The target, a PadR family transcriptional regulator from Bacillales: MEIDRDFIRGSTALLILSLLEREGELYGYQITKLIKDRTEGILDFKEGTLYPALYKLEEDAFITSEWIDTTGRKRRYYRITAKGKERLSQKKKEWNVFTRLVNGVIDYA

The starting design, an 87-residue minibinder: NKEEKIKEFKKLKKKLIKELKKAIKKLGIKSIKDAIRAAREIAGPLLKIFDDEDYSDDEELEPSDMIDEALAELEDIAKELAKELAQ

Backbone model:
Amino acid sequence: MEIDRDFIRGSTALLILSLLEREGELYGYQITKLIKDRTEGILDFKEGTLYPALYKLEEDAFITSEWIDTTGRKRRYYRITAKGKERLSQKKKEWNVFTRLVNGVIDYA
Amino acid sequence: NKEEKIKEFKKLKKKLIKELKKAIKKLGIKSIKDAIRAAREIAGPLLKIFDDEDYSDDEELEPSDMIDEALAELEDIAKELAKELAQ
């Protein structure tokens, strides 16, 4: 099953912030792999989509990042901020309200 | 194929390093924040080279490792040049 990318676009920040809050510190590969694994392969964010979303979240101070060099590999690790946790809480509430409202229309008997 | 994508990535990275240096000098970028933003904007095409196939199970190629190393290099180059211009 594939889901329309325009439909998915609004959820990217919600997904990234939720993963970072739950897992702590993650780098790009870990974020894409976790999303893909937990959605049974249906949501497959590629680097060309993931990295710009991370940059926007960092620019808005919802996450921070640090270059970490281990055994010659440089990886950028991301962490959620207090501002990011507040944003996540807001987006979770919006998602819950939105889905309830939409389902009320779709399932209206 | 994989080797062709790696070669394309490396060739493009060399080109984008030259373009980044020119852009920072032309725009007179002197702040670290603006240097990082410039490096990230210039790096856009590198982010997409591996987007057309699934490499998640390939133990010899992890696109995010190549991308992170290239981004670190581009950001370092941009920051050092901005510091020189700020003197």

The site on the target combines aromatic residues (Y29, Y51, Y55, W67), a basic stretch from R73 to R76, an acidic edge at E58 and E59, and accessible backbone from K46 to G48. The binder covers it with helices 2 and 3 and the loop between them. Below, residues belong to the binder unless marked as the target's. All structures and binding effects, however plausible, are computed rather than measured.

For binding to the target, R40→Q with E53→M and D68→Y is predicted to be detrimental. Q40 still lies against target Y55 but lacks the salt bridge to target E58, and M53 loses a backbone hydrogen bond to target K46. Y68 trades hydrogen bonds with target Y51 and the R76 backbone for one with target E47, and the binder shifts. The starting design remains the baseline.

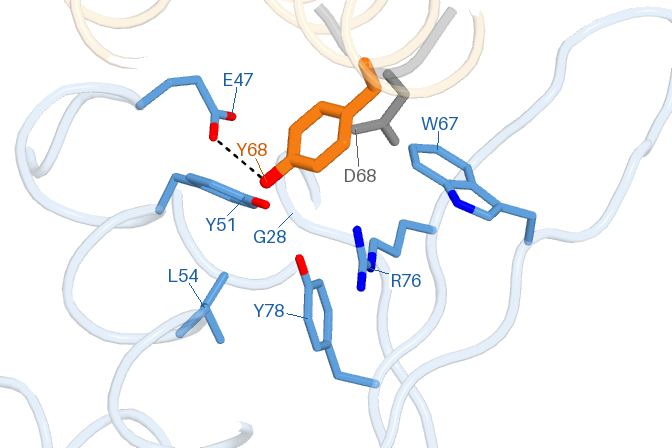
D68→Y near target E47, Y51, W67 and R76, with the old side chain gray, the new one orange and target residues blue. These views use one predicted model apiece and draw its polar contacts as dashes; the discussion ignores those that don't recur across predictions.

The modelled effect of R40→S and E75→K on binding is strongly negative. S40 gives up target Y55 and E58, while K75 loses the hydrogen bond to target W67 and the salt bridge to target R76. The binder repositions, plausibly because both helices lose a complementary charge.

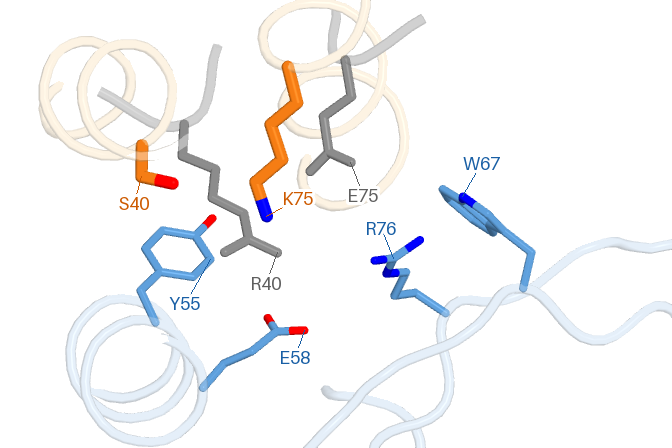
R40→S and E75→K with target Y55, E58, W67 and R76.

For K48→A with D65→E, the computed change in binding is an increase. K48 only grazes the target, so alanine sacrifices little. The longer E65 lies against target R73 and R75, keeping a salt bridge only to the former. Elsewhere, D57 and E60 pair with target K33 and K36, which may outweigh lost hydrogen bonds to the backbone of target E47 and G48. This mutant becomes the baseline.

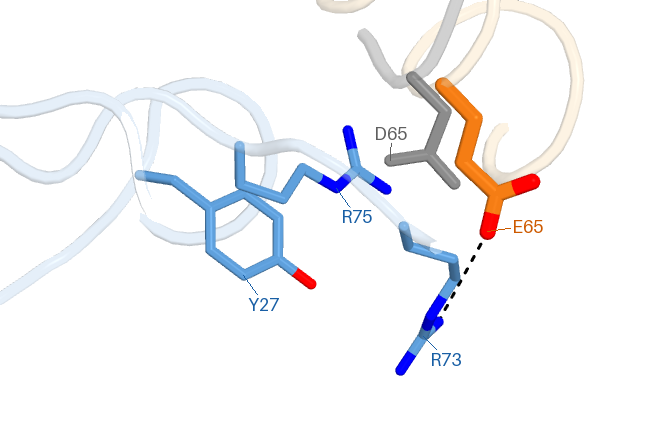
D65→E with target Y27, R73 and R75.

With D57→K, D68→S and A72→E, binding is expected to be severely compromised. K57 loses the salt bridge to target K33, and the short S68 loses its bonds to target Y51 and R75. E72 rests on target W67 and K74 as alanine does. New salt bridges from E65 and E69 apparently cannot compensate.

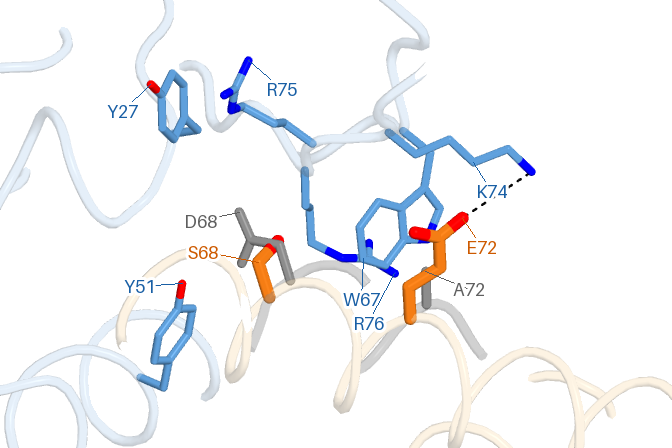
D68→S and A72→E with target Y51, W67, K74 and R75.

E53→W with A72→E amounts to a predicted setback. W53 loses the backbone hydrogen bond to target K46 and finds no lasting partner. E72 gains a salt bridge to target K74, but neighboring L71 comes off target W67, so the added charge pair may come at the expense of packing.

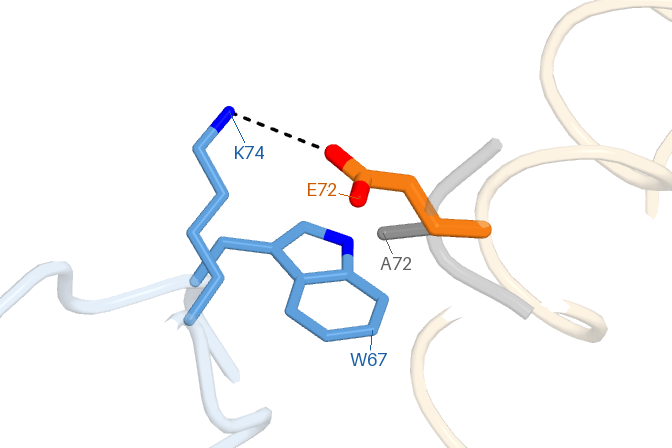
A72→E beside target W67 and K74.

For binding, L47→N with D57→I is modelled as detrimental. N47 keeps its place on target Y51 and adds hydrogen bonds to target Y55 and the G48 backbone. I57, however, lets go of target Y29 and K33, and E60 and L61 also leave target Y29. These losses on helix 3 may outweigh the gains.

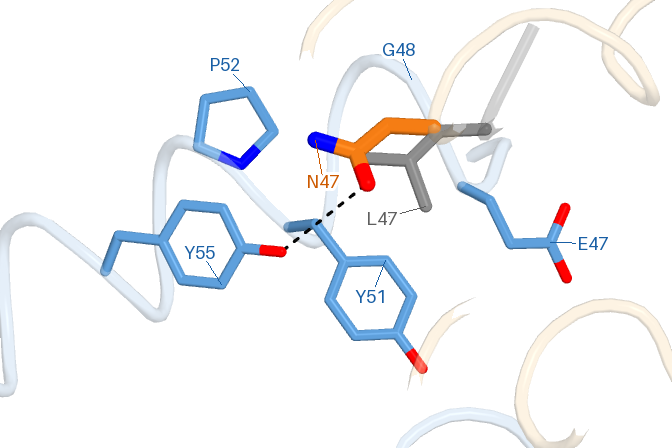
L47→N with target G48, Y51 and Y55.

The predicted effect of L47→Q and E75→L is strongly negative. The substitutions remove a hydrophobic partner for target Y51 and the carboxylate that bonds to target W67 and R76. The mutant cannot be placed reliably on the target, so its contacts are unknown.

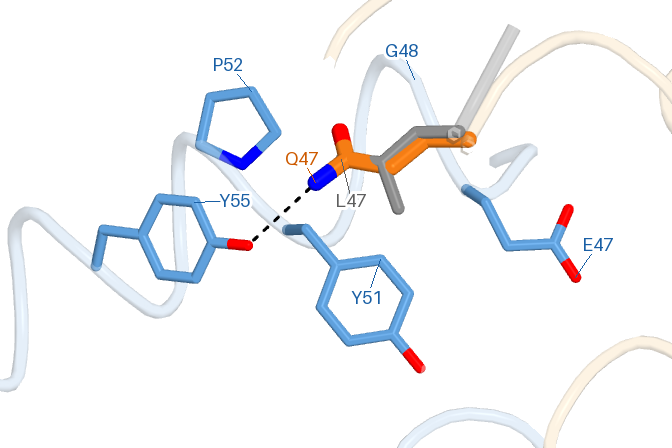
L47→Q with target E47, Y51 and Y55.

For L61→I, E69→P and E75→Q, computed binding shows essentially no change. I61 leaves target Y29, Q75 leaves target W67 and R76, and position 69 stays peripheral. The binder shifts, bringing its Y55 backbone to target Y29 and E62 to target Y27. The contacts do not clearly explain why these losses, and a proline within a helix, are tolerated. The substitutions are not kept.

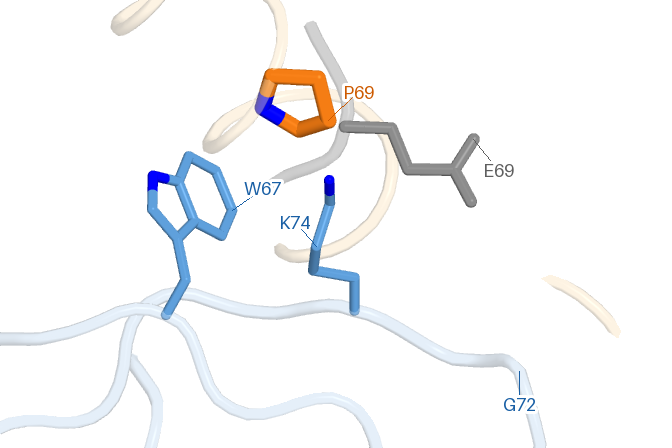
E69→P near target W67, G72 and K74.

With L47→V, E60→R and E65→D, binding is expected to improve. The compact V47 touches target E47 as well as Y51. R60 gives up target Y29 and K36 for a salt bridge to target E47, despite the nearby positive charge of target K46. The restored D65 again pairs with target R73 and R75, while D51 and D68 regain hydrogen bonds to the target backbone. The contributions cannot be separated, and all three substitutions enter the baseline.

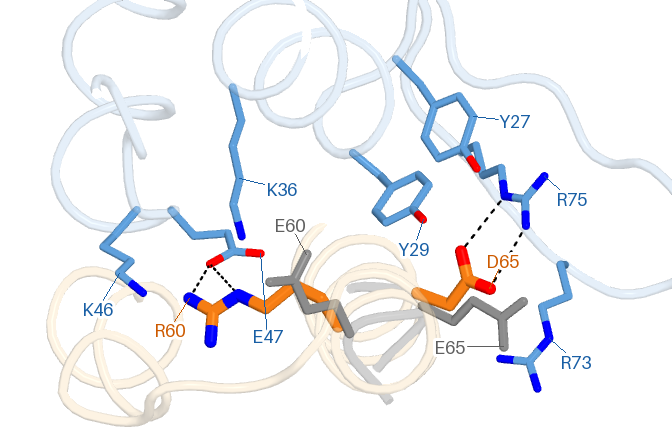
E60→R and E65→D with target K36, K46, E47, R73 and R75.

D51→N, L71→R and A72→K add up to a large predicted setback, with no dependable model of the complex. In the baseline, D51 bonds to the backbone of target E47 and G48, and L71 and A72 cover target W67. Long cationic side chains probably fit poorly there, so close to the target's basic strand.

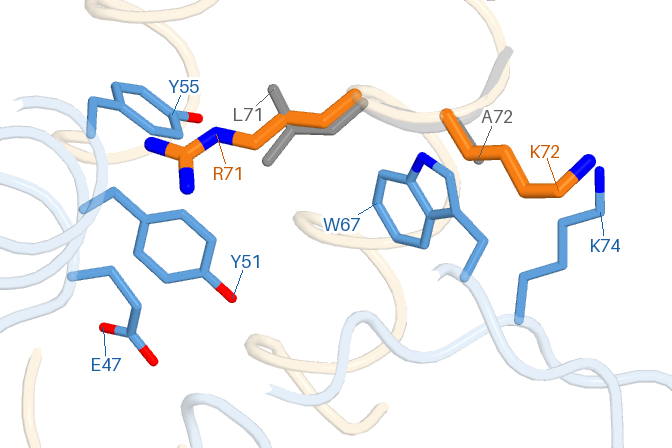
L71→R and A72→K, laid onto the baseline's pose, with target Y51, W67 and K74.

For binding, Y55→R with D65→Q is predicted to be neutral. R55 turns a marginal loop position into a salt bridge with target E47. Q65 exchanges its salt bridges for hydrogen bonds to target R75 and the K74 backbone, suggesting that an uncharged polar group can serve here. The baseline is unchanged.

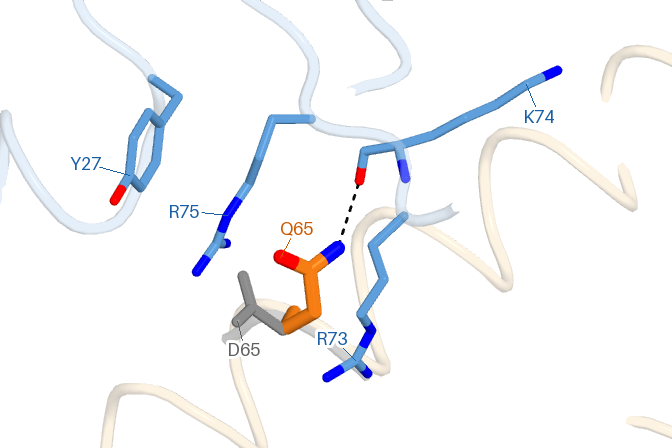
D65→Q with target R73, K74 and R75.

The computed effect of V47→Y and A72→I is strongly negative. Both larger side chains add contacts: Y47 reaches target G48 and P52 and hydrogen-bonds to target Y55, and I72 reaches target R75. Yet D68 and L71 lift off target W67, and D68 loses the backbone of target R76. The extra bulk may keep helix 3 from seating properly.

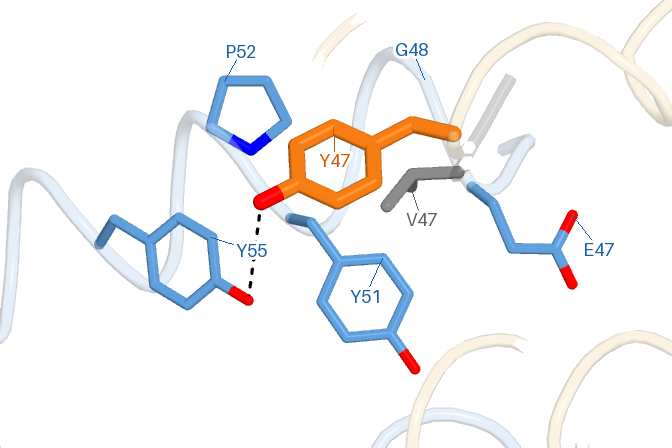
V47→Y with target G48, Y51, P52 and Y55.

For Y55→G, D68→M and A72→L, the predicted change in binding is a large decrease. No trustworthy bound arrangement emerges, so explanations are tentative. Methionine cannot reproduce the hydrogen bonds of D68 to target Y51 and R76, leucine may crowd target W67, and glycine may loosen the binder's loop.

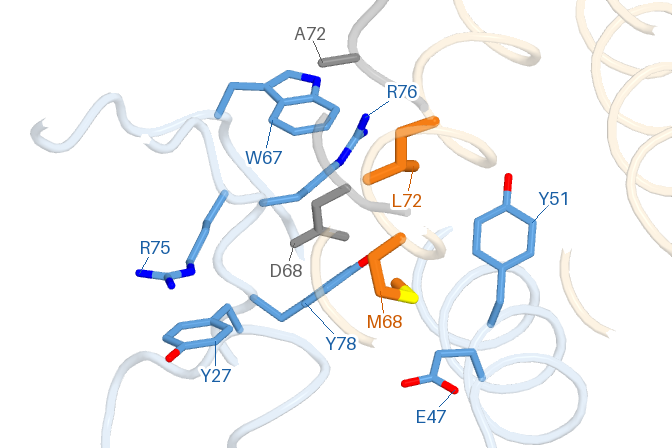
D68→M and A72→L with target Y51, W67, R75 and R76.

With S64→M and E75→Y, binding is expected to be largely untouched. M64 extends serine's contact with target Y29 to target G28 and E47. Y75 stays against target W67 but forfeits the hydrogen bond to it and the salt bridge to target R76. Gains and losses may cancel, and the baseline stands.

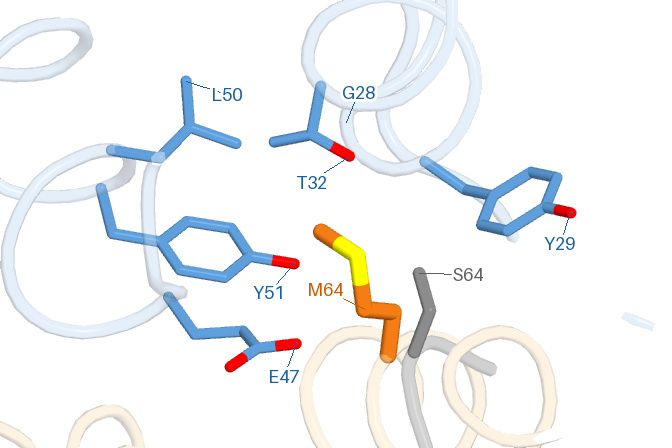
S64→M with target G28, Y29 and E47.

R40→I with S64→R comes out as a large predicted setback. R64 adds a salt bridge to target E47 and hydrogen bonds to target T32 and the backbone of target G28 and F45, though D57 loses its bond to target Y29. I40 retains target Y55 but cannot pair with target E58. That loss, or the cost of burying arginine at 64, may outweigh the new network.

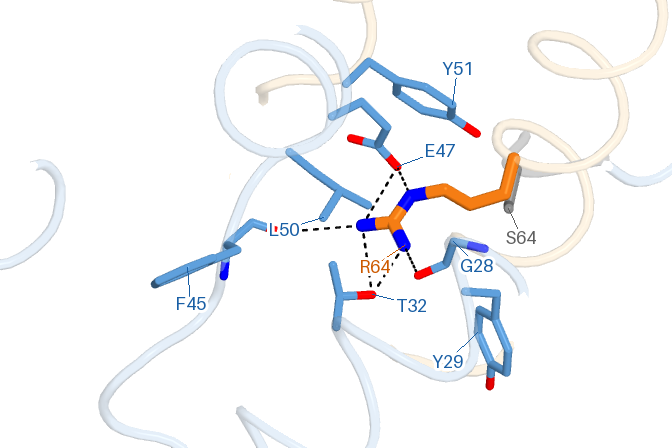
S64→R with target G28, Y29, T32, F45 and E47.

For binding, D51→K with E53→Q is computed to be detrimental. Q53 preserves the backbone hydrogen bond to target K46, whereas K51 loses those to the backbone of target E47 and G48. Position 51 is the likelier cause, since a carboxylate can accept hydrogen bonds from backbone amides and a lysine side chain cannot.

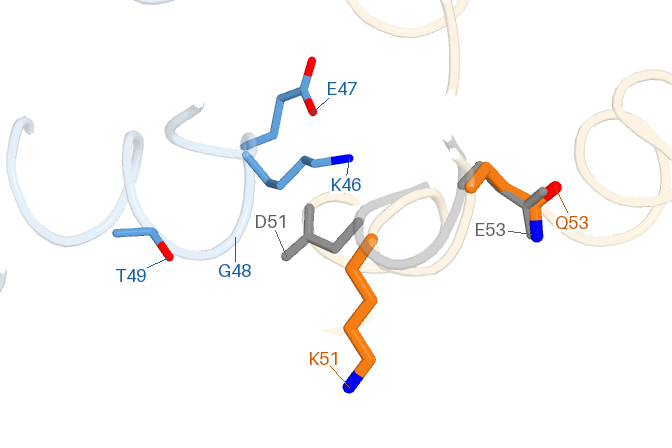
D51→K and E53→Q with target K46, E47 and G48.

The predicted effect of I49→F and P63→A on binding is positive. Neither position has a lasting contact with the target before or after, so the effect appears indirect: alanine may regularize helix 3, or phenylalanine may improve internal packing. R60 settles onto target Y29 and L61 onto target Y27, while E53 and D57 release target K46 and K36, respectively. This mutant becomes the baseline.

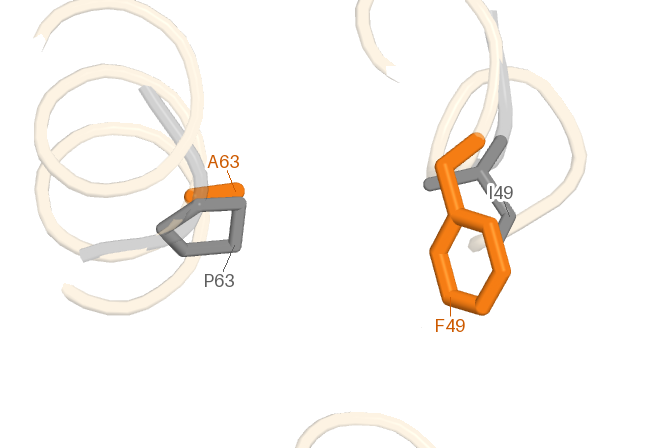
I49→F and P63→A, with no target residue near enough to draw.

For D51→L, L61→A and S64→E, the modelled change in binding is a large decrease. L51 still touches target K46 but loses the hydrogen bonds to the target backbone, and A61 no longer reaches target Y27. E64 gains a hydrogen bond to target Y51 but sits near target E47, where repulsion is likely.

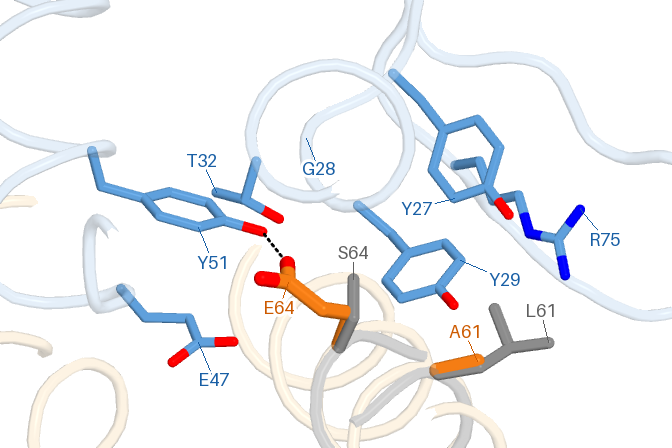
S64→E and L61→A with target Y27, Y29, E47 and Y51.

With D65→Q and D68→H, binding is expected to be severely compromised. Q65 loses the salt bridges to target R73 and R75. H68 still bonds to target Y51 but loses target R75 and the R76 backbone, and L71 and E75 detach from target W67. Since an earlier mutant tolerates Q65, suspicion falls on H68 or on removing both acids together.

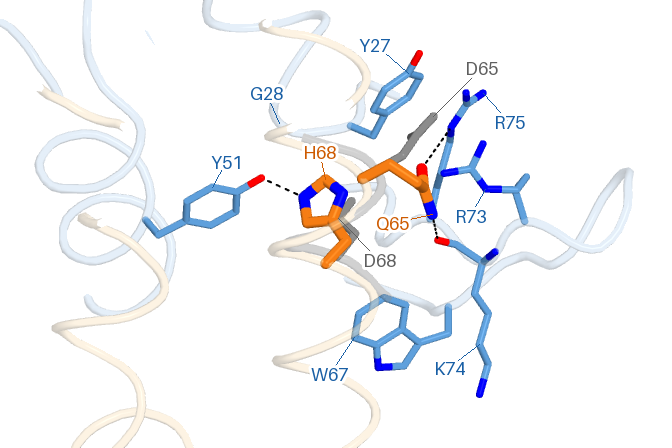
D68→H and D65→Q with target Y51, W67, R73 and R75.

The best design carries L47→V, K48→A, I49→F, E60→R and P63→A. Its interface is modelled with confidence, and it is predicted to bind far better than the starting design.

Its sequence: NKEEKIKEFKKLKKKLIKELKKAIKKLGIKSIKDAIRAAREIAGPLVAFFDDEDYSDDERLEASDMIDEALAELEDIAKELAKELAQ

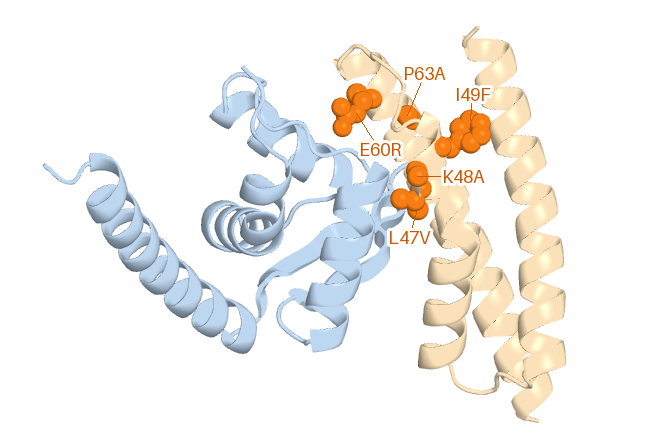
The whole final complex, with the target pale blue, the binder pale orange and side chains that differ from the start as orange spheres.

The predictions favor an acidic face on helix 3 against the target's basic strand, with compact nonpolar residues over target Y51 and W67: V47, I67, L71 and A72. Because substitutions always come in groups, each position's role is an inference. The clearest preferences are for aspartates at 51 and 68, which bond to the target backbone, arginine at 40, which spans target Y55 and E58, and alanine at 72. Every mutant that replaces one of these is predicted to bind worse. Arginine at 60 appears to suit target D44 and E47, and aspartate at 57 suits target K33, while F49 and A63 are worth keeping together behind the interface. Position 65 can accept glutamate or glutamine, and 75 glutamine or tyrosine.

The predictions argue against mutants with tyrosine or an amide at 47, a charge at 64, anything larger at 68 or 72, or positive charges at 71, 72 and 75. Above all, they disfavor adding contacts at the cost of the packing on target W67.